# Fitting a minibinder to a DUF1707 protein

The starting design is a 70-residue minibinder with three helices and a short tail. It rests mainly by its third helix against its target, a DUF1707 domain-containing protein from Pseudonocardiaceae.

Target sequence: MGEETGTKPMSPRDLRVSDAEREHVVEVLQKAIGRGMIDLDEFTERTDTALAARTRGELNAVLADLPGLVHPDVYPAAPPVSYSPDQRLELNAKYSALVRNGRWLVPPEVVVRNRYGSTKLDFSEAQVSSPVVRVELDCKWGSVEVIIPEHAAVDLNAITEIKYGSLQDKTGSDGRPGNPRLVFAGRLHGGSLVIRHPRRGIFGL

Starting design: SEDEERQEEIENYLIHMLPKFSPPDQGRERIKVYRAMKKAFGDEELQDEIMDRAIERAYKKFGIKDFFNF

Co-folded model of the target and the binder:
Amino acid sequence: MGEETGTKPMSPRDLRVSDAEREHVVEVLQKAIGRGMIDLDEFTERTDTALAARTRGELNAVLADLPGLVHPDVYPAAPPVSYSPDQRLELNAKYSALVRNGRWLVPPEVVVRNRYGSTKLDFSEAQVSSPVVRVELDCKWGSVEVIIPEHAAVDLNAITEIKYGSLQDKTGSDGRPGNPRLVFAGRLHGGSLVIRHPRRGIFGL
Amino acid sequence: SEDEERQEEIENYLIHMLPKFSPPDQGRERIKVYRAMKKAFGDEELQDEIMDRAIERAYKKFGIKDFFNF
């Protein structure tokens, strides 16, 4: 009998939104009316909906059909949840293990700096605020283990250097759709990066 | 030089002594190395350069890796 998960994770679309996230969507709507994509009546209706939204799913629906889907830099898939530097988590360690697991809060950008110690990022029960999370790795002389839930996917294309180590995606999700998508970037020096799903024993443990 | 002797001490420790400890004991020994580095060298960038060079040499010449995997 191995690990038993007793936690009922909330669907990403059911996550509550902040006032800042609602206001950001209104700013996008202001750009849309300025570009002639919507008229004043539609702008007013969508703005009312956005300001009343309580969940991410409700808020994302406001922008679902706008041409922001045509330009990746202009229309993040769903409203971008990264509105300021405080939407960025910086994890720093030296000569010690760096561990995140359980229901930790994951902003759209995570920066990991660890030297002379191992790193473990377990996203299986994490509270992820964005459909896309960028994970920047600056790790030396210590291995990195990343655990993702079954429906998540990784993107490893931006890992630009591996020195004295290896990169192994045991999930087979690199390059495939997933929710969330974890986009890894940076360099690996003196350690391996292993991506896997949560371990399950003989009895689902 | 004195810096070269200190660097050689660190390299020898990493190559010959640290791998002989169990993984939990290696954690305590790493703290000792960190403290020795800070005492011997005042500049944090120099400390990192010396440590990186010692680890790289241990890896290249002796195939020793995973020094800090705990």

Along the binder's helix 3, Met51, Ile55, Glu56 and Tyr59 cover an aromatic patch made of the target's Tyr95, Tyr116, Trp141 and Tyr164. Beside them, binder Glu44, Asp48 and Asp52 form salt bridges with the target's Lys94, Arg115 and Lys140. The binder's Tyr34 reaches from helix 2 to target Tyr95, while its tail lays Phe68 on the aromatic patch and Phe70 on nearby target loops.

All the structures and binding outcomes here are computational predictions rather than measurements. Each mutant is built on the running best and compared with it.

## Helix 3 and the aromatic patch

The predicted affinity of the first mutant, E56K with D66G, is compromised. Binder Glu56 had packed against target Trp141 and Tyr164 and hydrogen bonded to the latter, while binder Asp66 only grazed target Ser143. The mutant cannot be placed reliably on the target. Losing the glutamate's contacts is a plausible cause, though glycine could also loosen the tail. The starting design remains the running best.

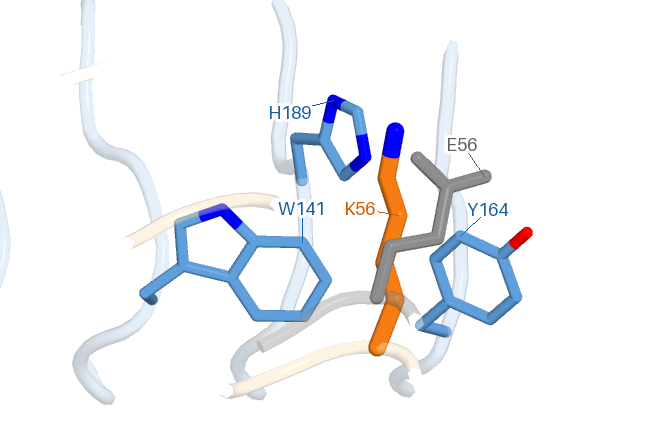
E56K laid onto the earlier pose beside target Trp141, Tyr164 and His189, with the old side chain in gray, the new one in orange and target residues in blue. The close-ups each come from a single predicted structure, whose polar contacts are dashed; the text counts only contacts that most of the models share.

Looking at P23R with K60E, the computed verdict is favorable, and both edits carry forward. The local contacts do not explain it: binder position 23 has no lasting partner before or after, and position 60 merely brushes target Tyr164 either way. In this new running best, helix 2 also lies against a helical face of the target.

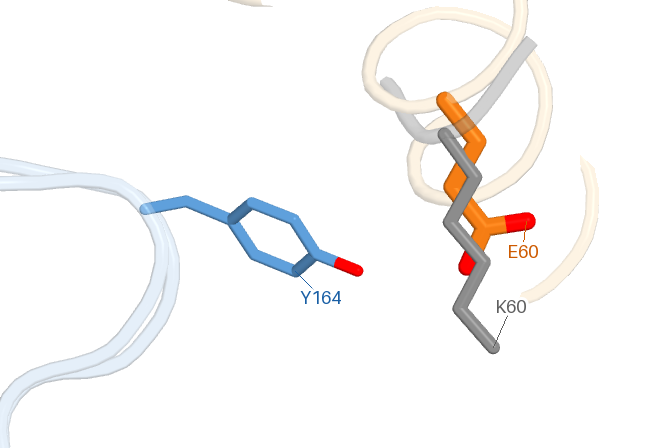
K60E near target Tyr164, with the old binder laid onto the new pose.

Swap in R28E and I55K, and the design is predicted to be a far weaker binder. Binder Arg28 had made a salt bridge with target Glu23 and leaned on target Leu51, while binder Ile55 sat against target Tyr116 and Trp141. No dependable pose emerges. Either edit could be responsible, since one would put an acid opposite an acid and the other a charge into hydrophobic packing.

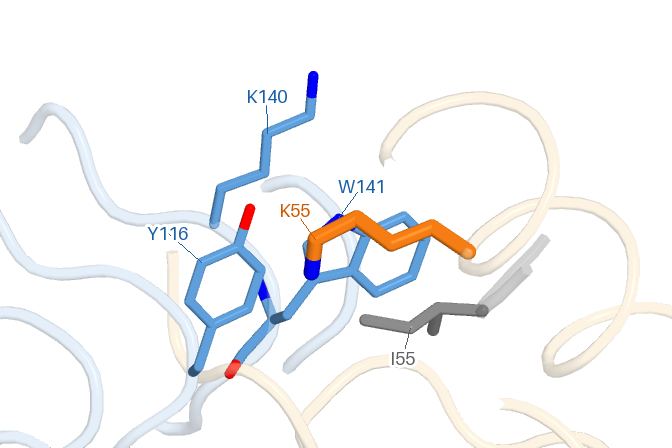
I55K laid onto the earlier pose, with target Tyr116, Lys140 and Trp141.

## Helix 2 and the target's helical face

Binding-wise, the mutant carrying R30F, Y34L and R35K is predicted to be impaired. Binder Tyr34 had touched the target's Leu40, Thr44 and Tyr95 and hydrogen bonded to its Asp41. Binder Arg35 had bonded to the backbone of target Thr44 and paired with target Asp48. Neither replacement holds a contact, and binder Phe30 only skims target Tyr95, where the arginine had packed. The pose shifts, with the tail finding new contacts but leaving target Trp141. The lost polar bonds probably matter, and keeping a positive charge at position 35 does not preserve them here.

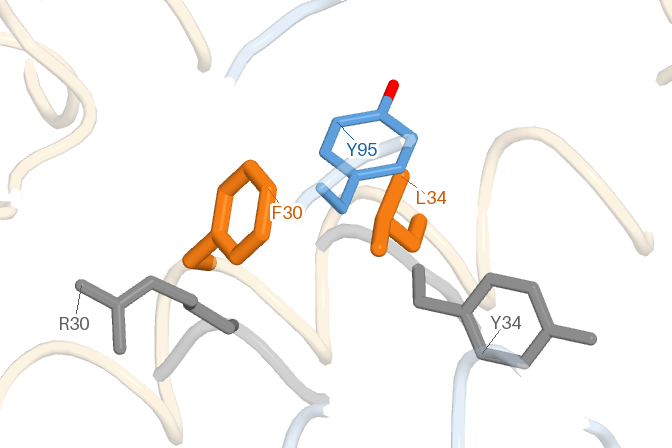
Y34L and R30F near target Tyr95, with the old binder laid onto the new pose.

When binding is modelled for R35D with N69M, the pair hurts. Binder Asp35 keeps none of the arginine's contacts with target Thr44 and Asp48, and may be repelled by the latter. Binder Met69 gives up the asparagine's hydrogen bond to target Ser143. The binder moves again, and helix 2 loses packing on target Phe43, Leu51 and Tyr95, suggesting that Arg35 helps seat this helix.

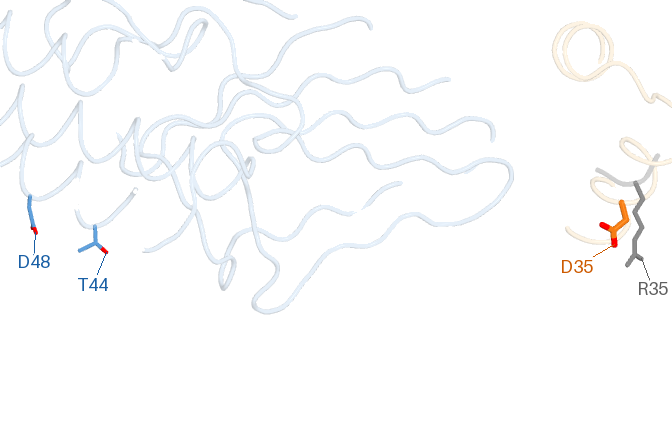
R35D beside target Thr44 and Asp48.

## The contact faces of helices 2 and 3

The predicted binding call for M51K with D52E is a large loss. Binder Met51 had nestled against target Tyr95 and Tyr116, and binder Asp52 had made a salt bridge to target Lys140 and a hydrogen bond to target Trp141. The mutant has no trustworthy placement. Burying lysine is likely costly, and glutamate may be too long for the aspartate's bonds, but the two effects cannot be separated.

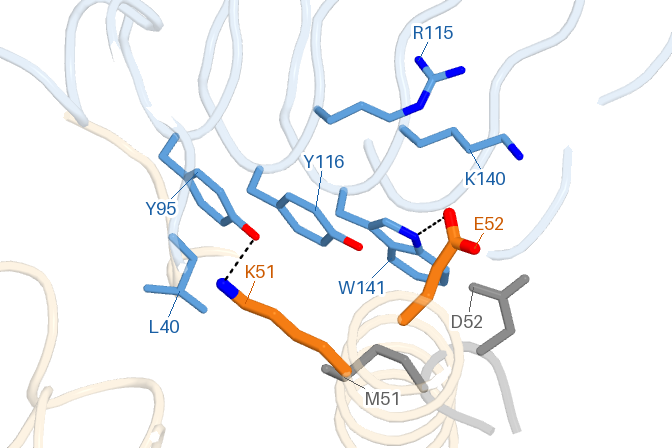
D52E and M51K among target Tyr95, Arg115, Tyr116, Lys140 and Trp141.

Expected affinity for I55M with E56D is compromised. Binder Met55 keeps target Trp141 but loses target Tyr116. The shorter binder Asp56 retains a hydrogen bond to target His189, yet no longer packs on target Trp141. Even these conservative edits seem to leave the aromatic patch less well covered.

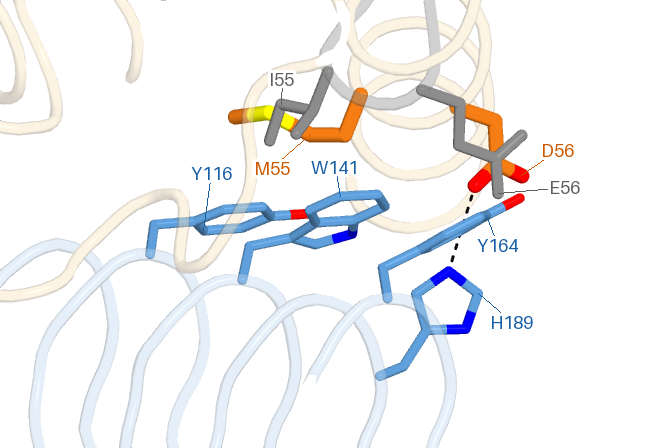
E56D and I55M with target Tyr116, Trp141, Tyr164 and His189.

For G27I, I31V and Y59V together, the predicted verdict is favorable. Where binder Gly27 scarcely reached target Gln30, isoleucine packs against the target's Val26, Gln30 and Phe43. Both valines keep their predecessors' partners: target Phe43 and Thr47 for position 31, and target Trp141 and Tyr164 for position 59. Binder Phe70 also gains packing on target Tyr95 and a backbone hydrogen bond with target Ser118. Filling the space beside the glycine is an appealing explanation, although no mutant isolates it. All three edits join the running best.

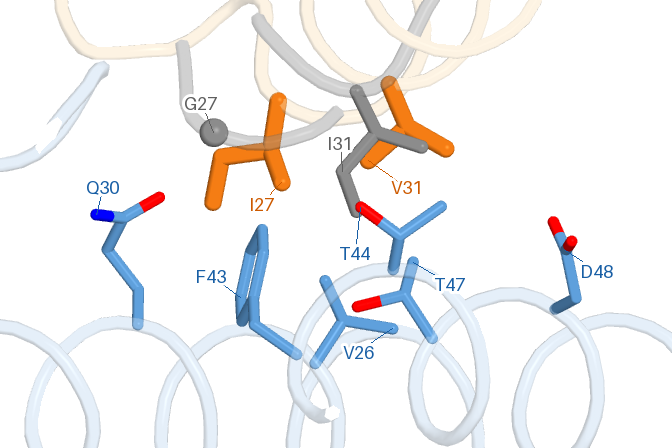
I31V and G27I against target Val26, Gln30, Phe43 and Thr47.

Put in P24L and V59Y, and the design is expected to bind much more weakly. Unlike the proline, binder Leu24 reaches the target's Asp19, Glu23 and Leu51, while the restored binder Tyr59 touches target Tyr164 but loses Trp141. Other contacts appear, including a salt bridge from binder Arg23 to target Glu23. However, binder Ile27 leaves target Phe43, and binder Arg30 and Glu60 lose hydrogen bonds. Since an earlier running best carried Tyr59, removing the proline that starts helix 2 may be the greater disturbance.

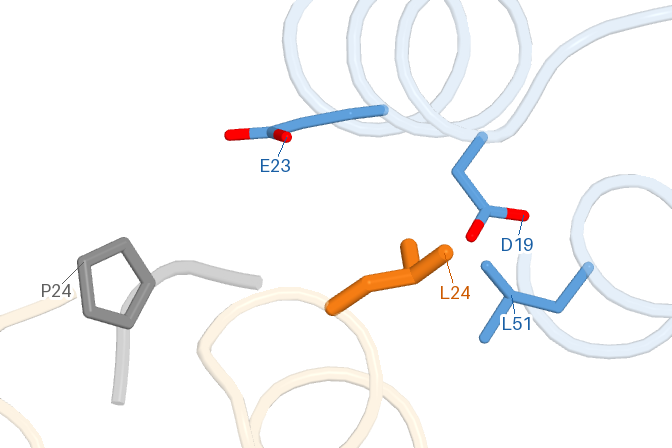
P24L by target Asp19, Glu23 and Leu51, with the old binder laid onto the new pose.

In binding terms, the mutant combining P24L, R30F and V59Y is predicted to be severely impaired. It repeats the previous pair and also replaces binder Arg30, which had hydrogen bonded to target Gln30 and rested on target Tyr95. Phenylalanine does not rescue the pair, and the pose is now too uncertain to read contacts from.

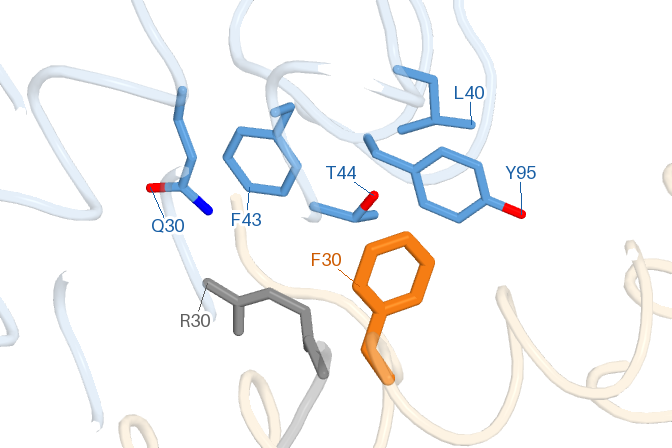
R30F among target Gln30, Leu40, Phe43, Thr44 and Tyr95.

## Helix 1 and the surface around target Tyr95

Evaluated together, E9K and R30F help predicted binding, and both enter the running best. Binder Phe30 trades the arginine's contacts for target Leu40 and Phe43, natural hydrophobic partners for a ring. Binder Lys9 packs on target Tyr95, whereas the glutamate had no stable partner. More of helix 1 joins in, with binder Ile10 and Tyr13 on that same tyrosine and binder Glu11 on target Leu40, while helix 2 sheds some contacts. R30F also appears in losing mutants, so its value may depend on its neighbors, or the gain may come from E9K.

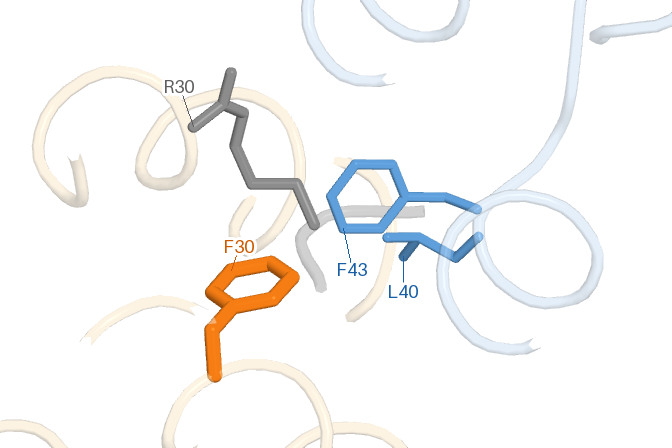
R30F against target Leu40 and Phe43, with the old binder laid onto the new pose.

The computed call for E8W with K9L is a heavy loss of binding. Binder Trp8 finds target Pro76 from a previously unengaged position, and binder Leu9 packs on target Tyr95 as the lysine did. Farther off, binder Glu56 loses its hydrogen bond to target Tyr164. These modest changes do not account for so large a drop.

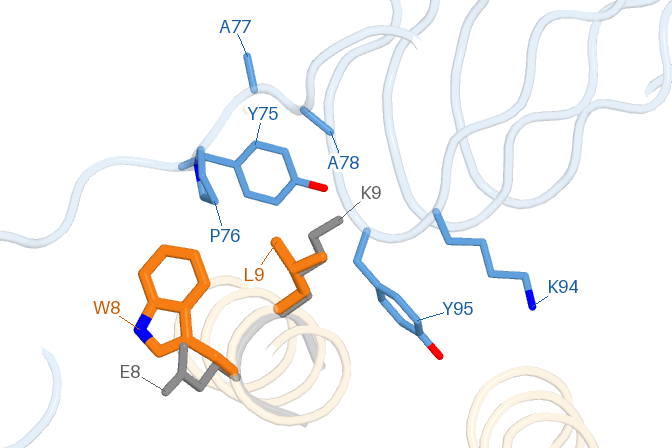
K9L and E8W near target Tyr75, Pro76, Lys94 and Tyr95.

Modelled affinity for I10L with I55K is badly compromised. Binder Leu10 stays on target Tyr95, but binder Lys55 lets go of target Tyr116 and keeps only Trp141. Binder Met51 also leaves target Tyr95 and binder Glu56 loses its bond to target Tyr164, although binder His16 picks up target Tyr75. As with methionine at position 55, the result suggests that isoleucine's branched, nonpolar shape is better at spanning both rings.

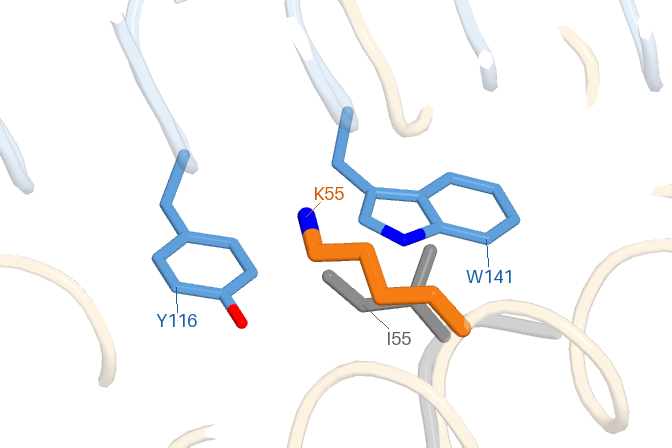
I55K beside target Tyr116 and Trp141.

## The tail and the target's glycine-rich loops

Looking at E44F with F68W, the predicted verdict is strongly unfavorable. Binder Glu44 had paired with target Lys94. Binder Phe68 had fitted against the target's Trp141, Gly142, Gly190 and Gly191, with a backbone-to-backbone hydrogen bond to its Ser143. The mutant settles into no convincing arrangement. Phenylalanine cannot make the salt bridge, and tryptophan may be too bulky for the tail's niche.

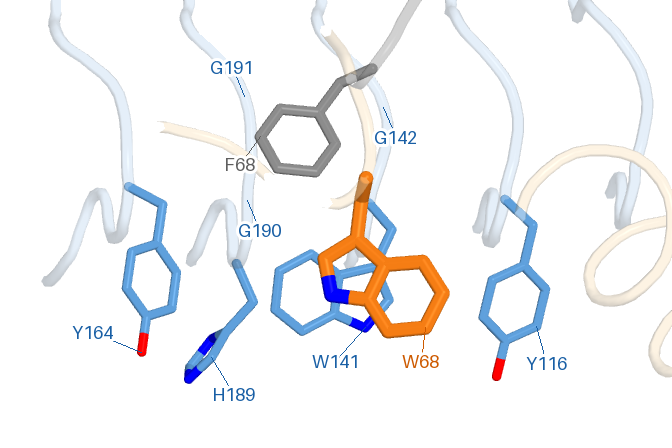
F68W laid onto the earlier pose, with target Trp141, Gly142, Gly190 and Gly191.

Swap in F21W and F68V, and the binder comes out weaker in the prediction. Binder Trp21 lacks the backbone hydrogen bond that linked Phe21 with target Gln30, and helix 1 loses packing on target Ile33 and Leu40. Binder Val68 still touches the target's Trp141, Gly142 and Ser143, but loses the backbone bond and the reach to target Gly190 and Gly191. Both sites may contribute.

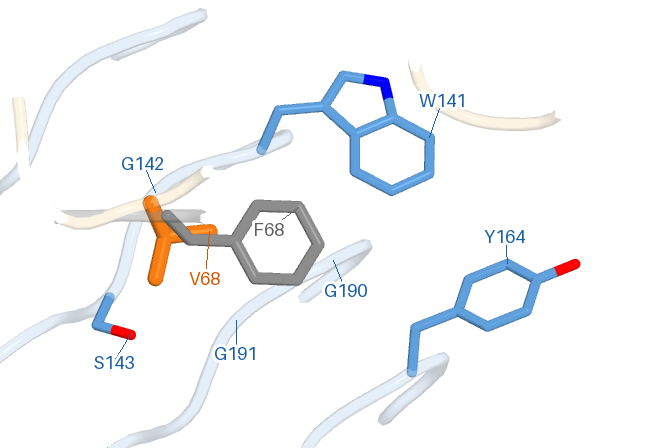
F68V with target Trp141, Gly142, Ser143, Gly190 and Gly191.

Binding-wise, D52F with F68L is predicted to be greatly impaired. Binder Asp52 had hydrogen bonded to target Tyr116 and Trp141 while pairing with target Lys140, bonds that a phenylalanine side chain cannot make. Leucine at binder position 68 lacks the flat ring that lay against the target's glycines. With no reliable pose for the mutant, either explanation is an inference.

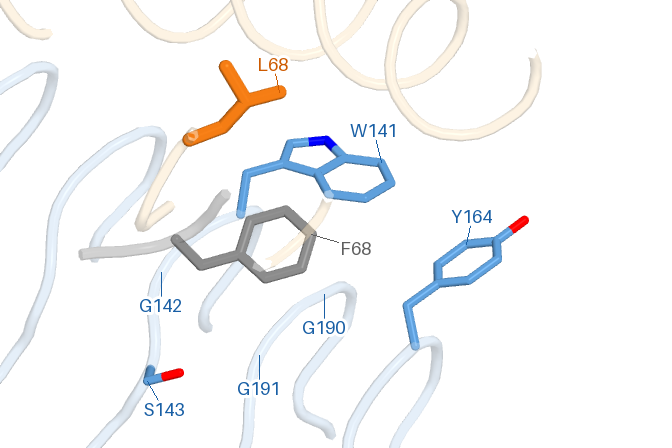
F68L laid onto the earlier pose, with target Trp141, Gly142, Ser143, Gly190 and Gly191.

## The whole interface

The best design overall is the one reached with E9K and R30F, which also carries P23R, G27I, I31V, Y59V and K60E. It is predicted to bind far better than the start, and its interface is modelled with confidence.

Final design: SEDEERQEKIENYLIHMLPKFSRPDQIREFVKVYRAMKKAFGDEELQDEIMDRAIERAVEKFGIKDFFNF

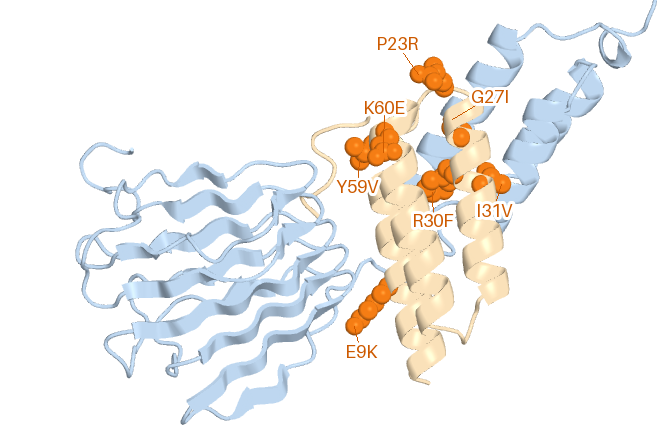
The final complex, with the target in pale blue, the binder in pale orange and side chains that differ from the start as orange spheres.

The predictions favor a binder that covers both the target's aromatic patch and its helical face, though grouped edits make each positional preference an inference. On the binder's helix 3, they favor nonpolar Met51 and Ile55 against the rings, acidic Glu44, Asp48 and Asp52 opposite the target's basic residues, and glutamates at 56 and 60 near target Tyr164. In the tail, they favor phenylalanine at 68, as mutants with larger or smaller residues there all fare worse.

Against the helical face, the favored binder keeps Pro24, sets hydrophobic Ile27 and Phe30 around target Phe43, and uses Tyr34 and Arg35 to bond with target Asp41 and Asp48. Its helix 1 brings Lys9, Ile10 and Tyr13 onto target Tyr95.

The predictions argue against lysine at binder positions 51 and 55, acids facing target Glu23 or Asp48, and hydrophobic replacements for the salt-bridging acids. They also give no automatic reward for added bulk: new packing can accompany much weaker predicted binding, so the contacts lost elsewhere deserve as much attention as those gained.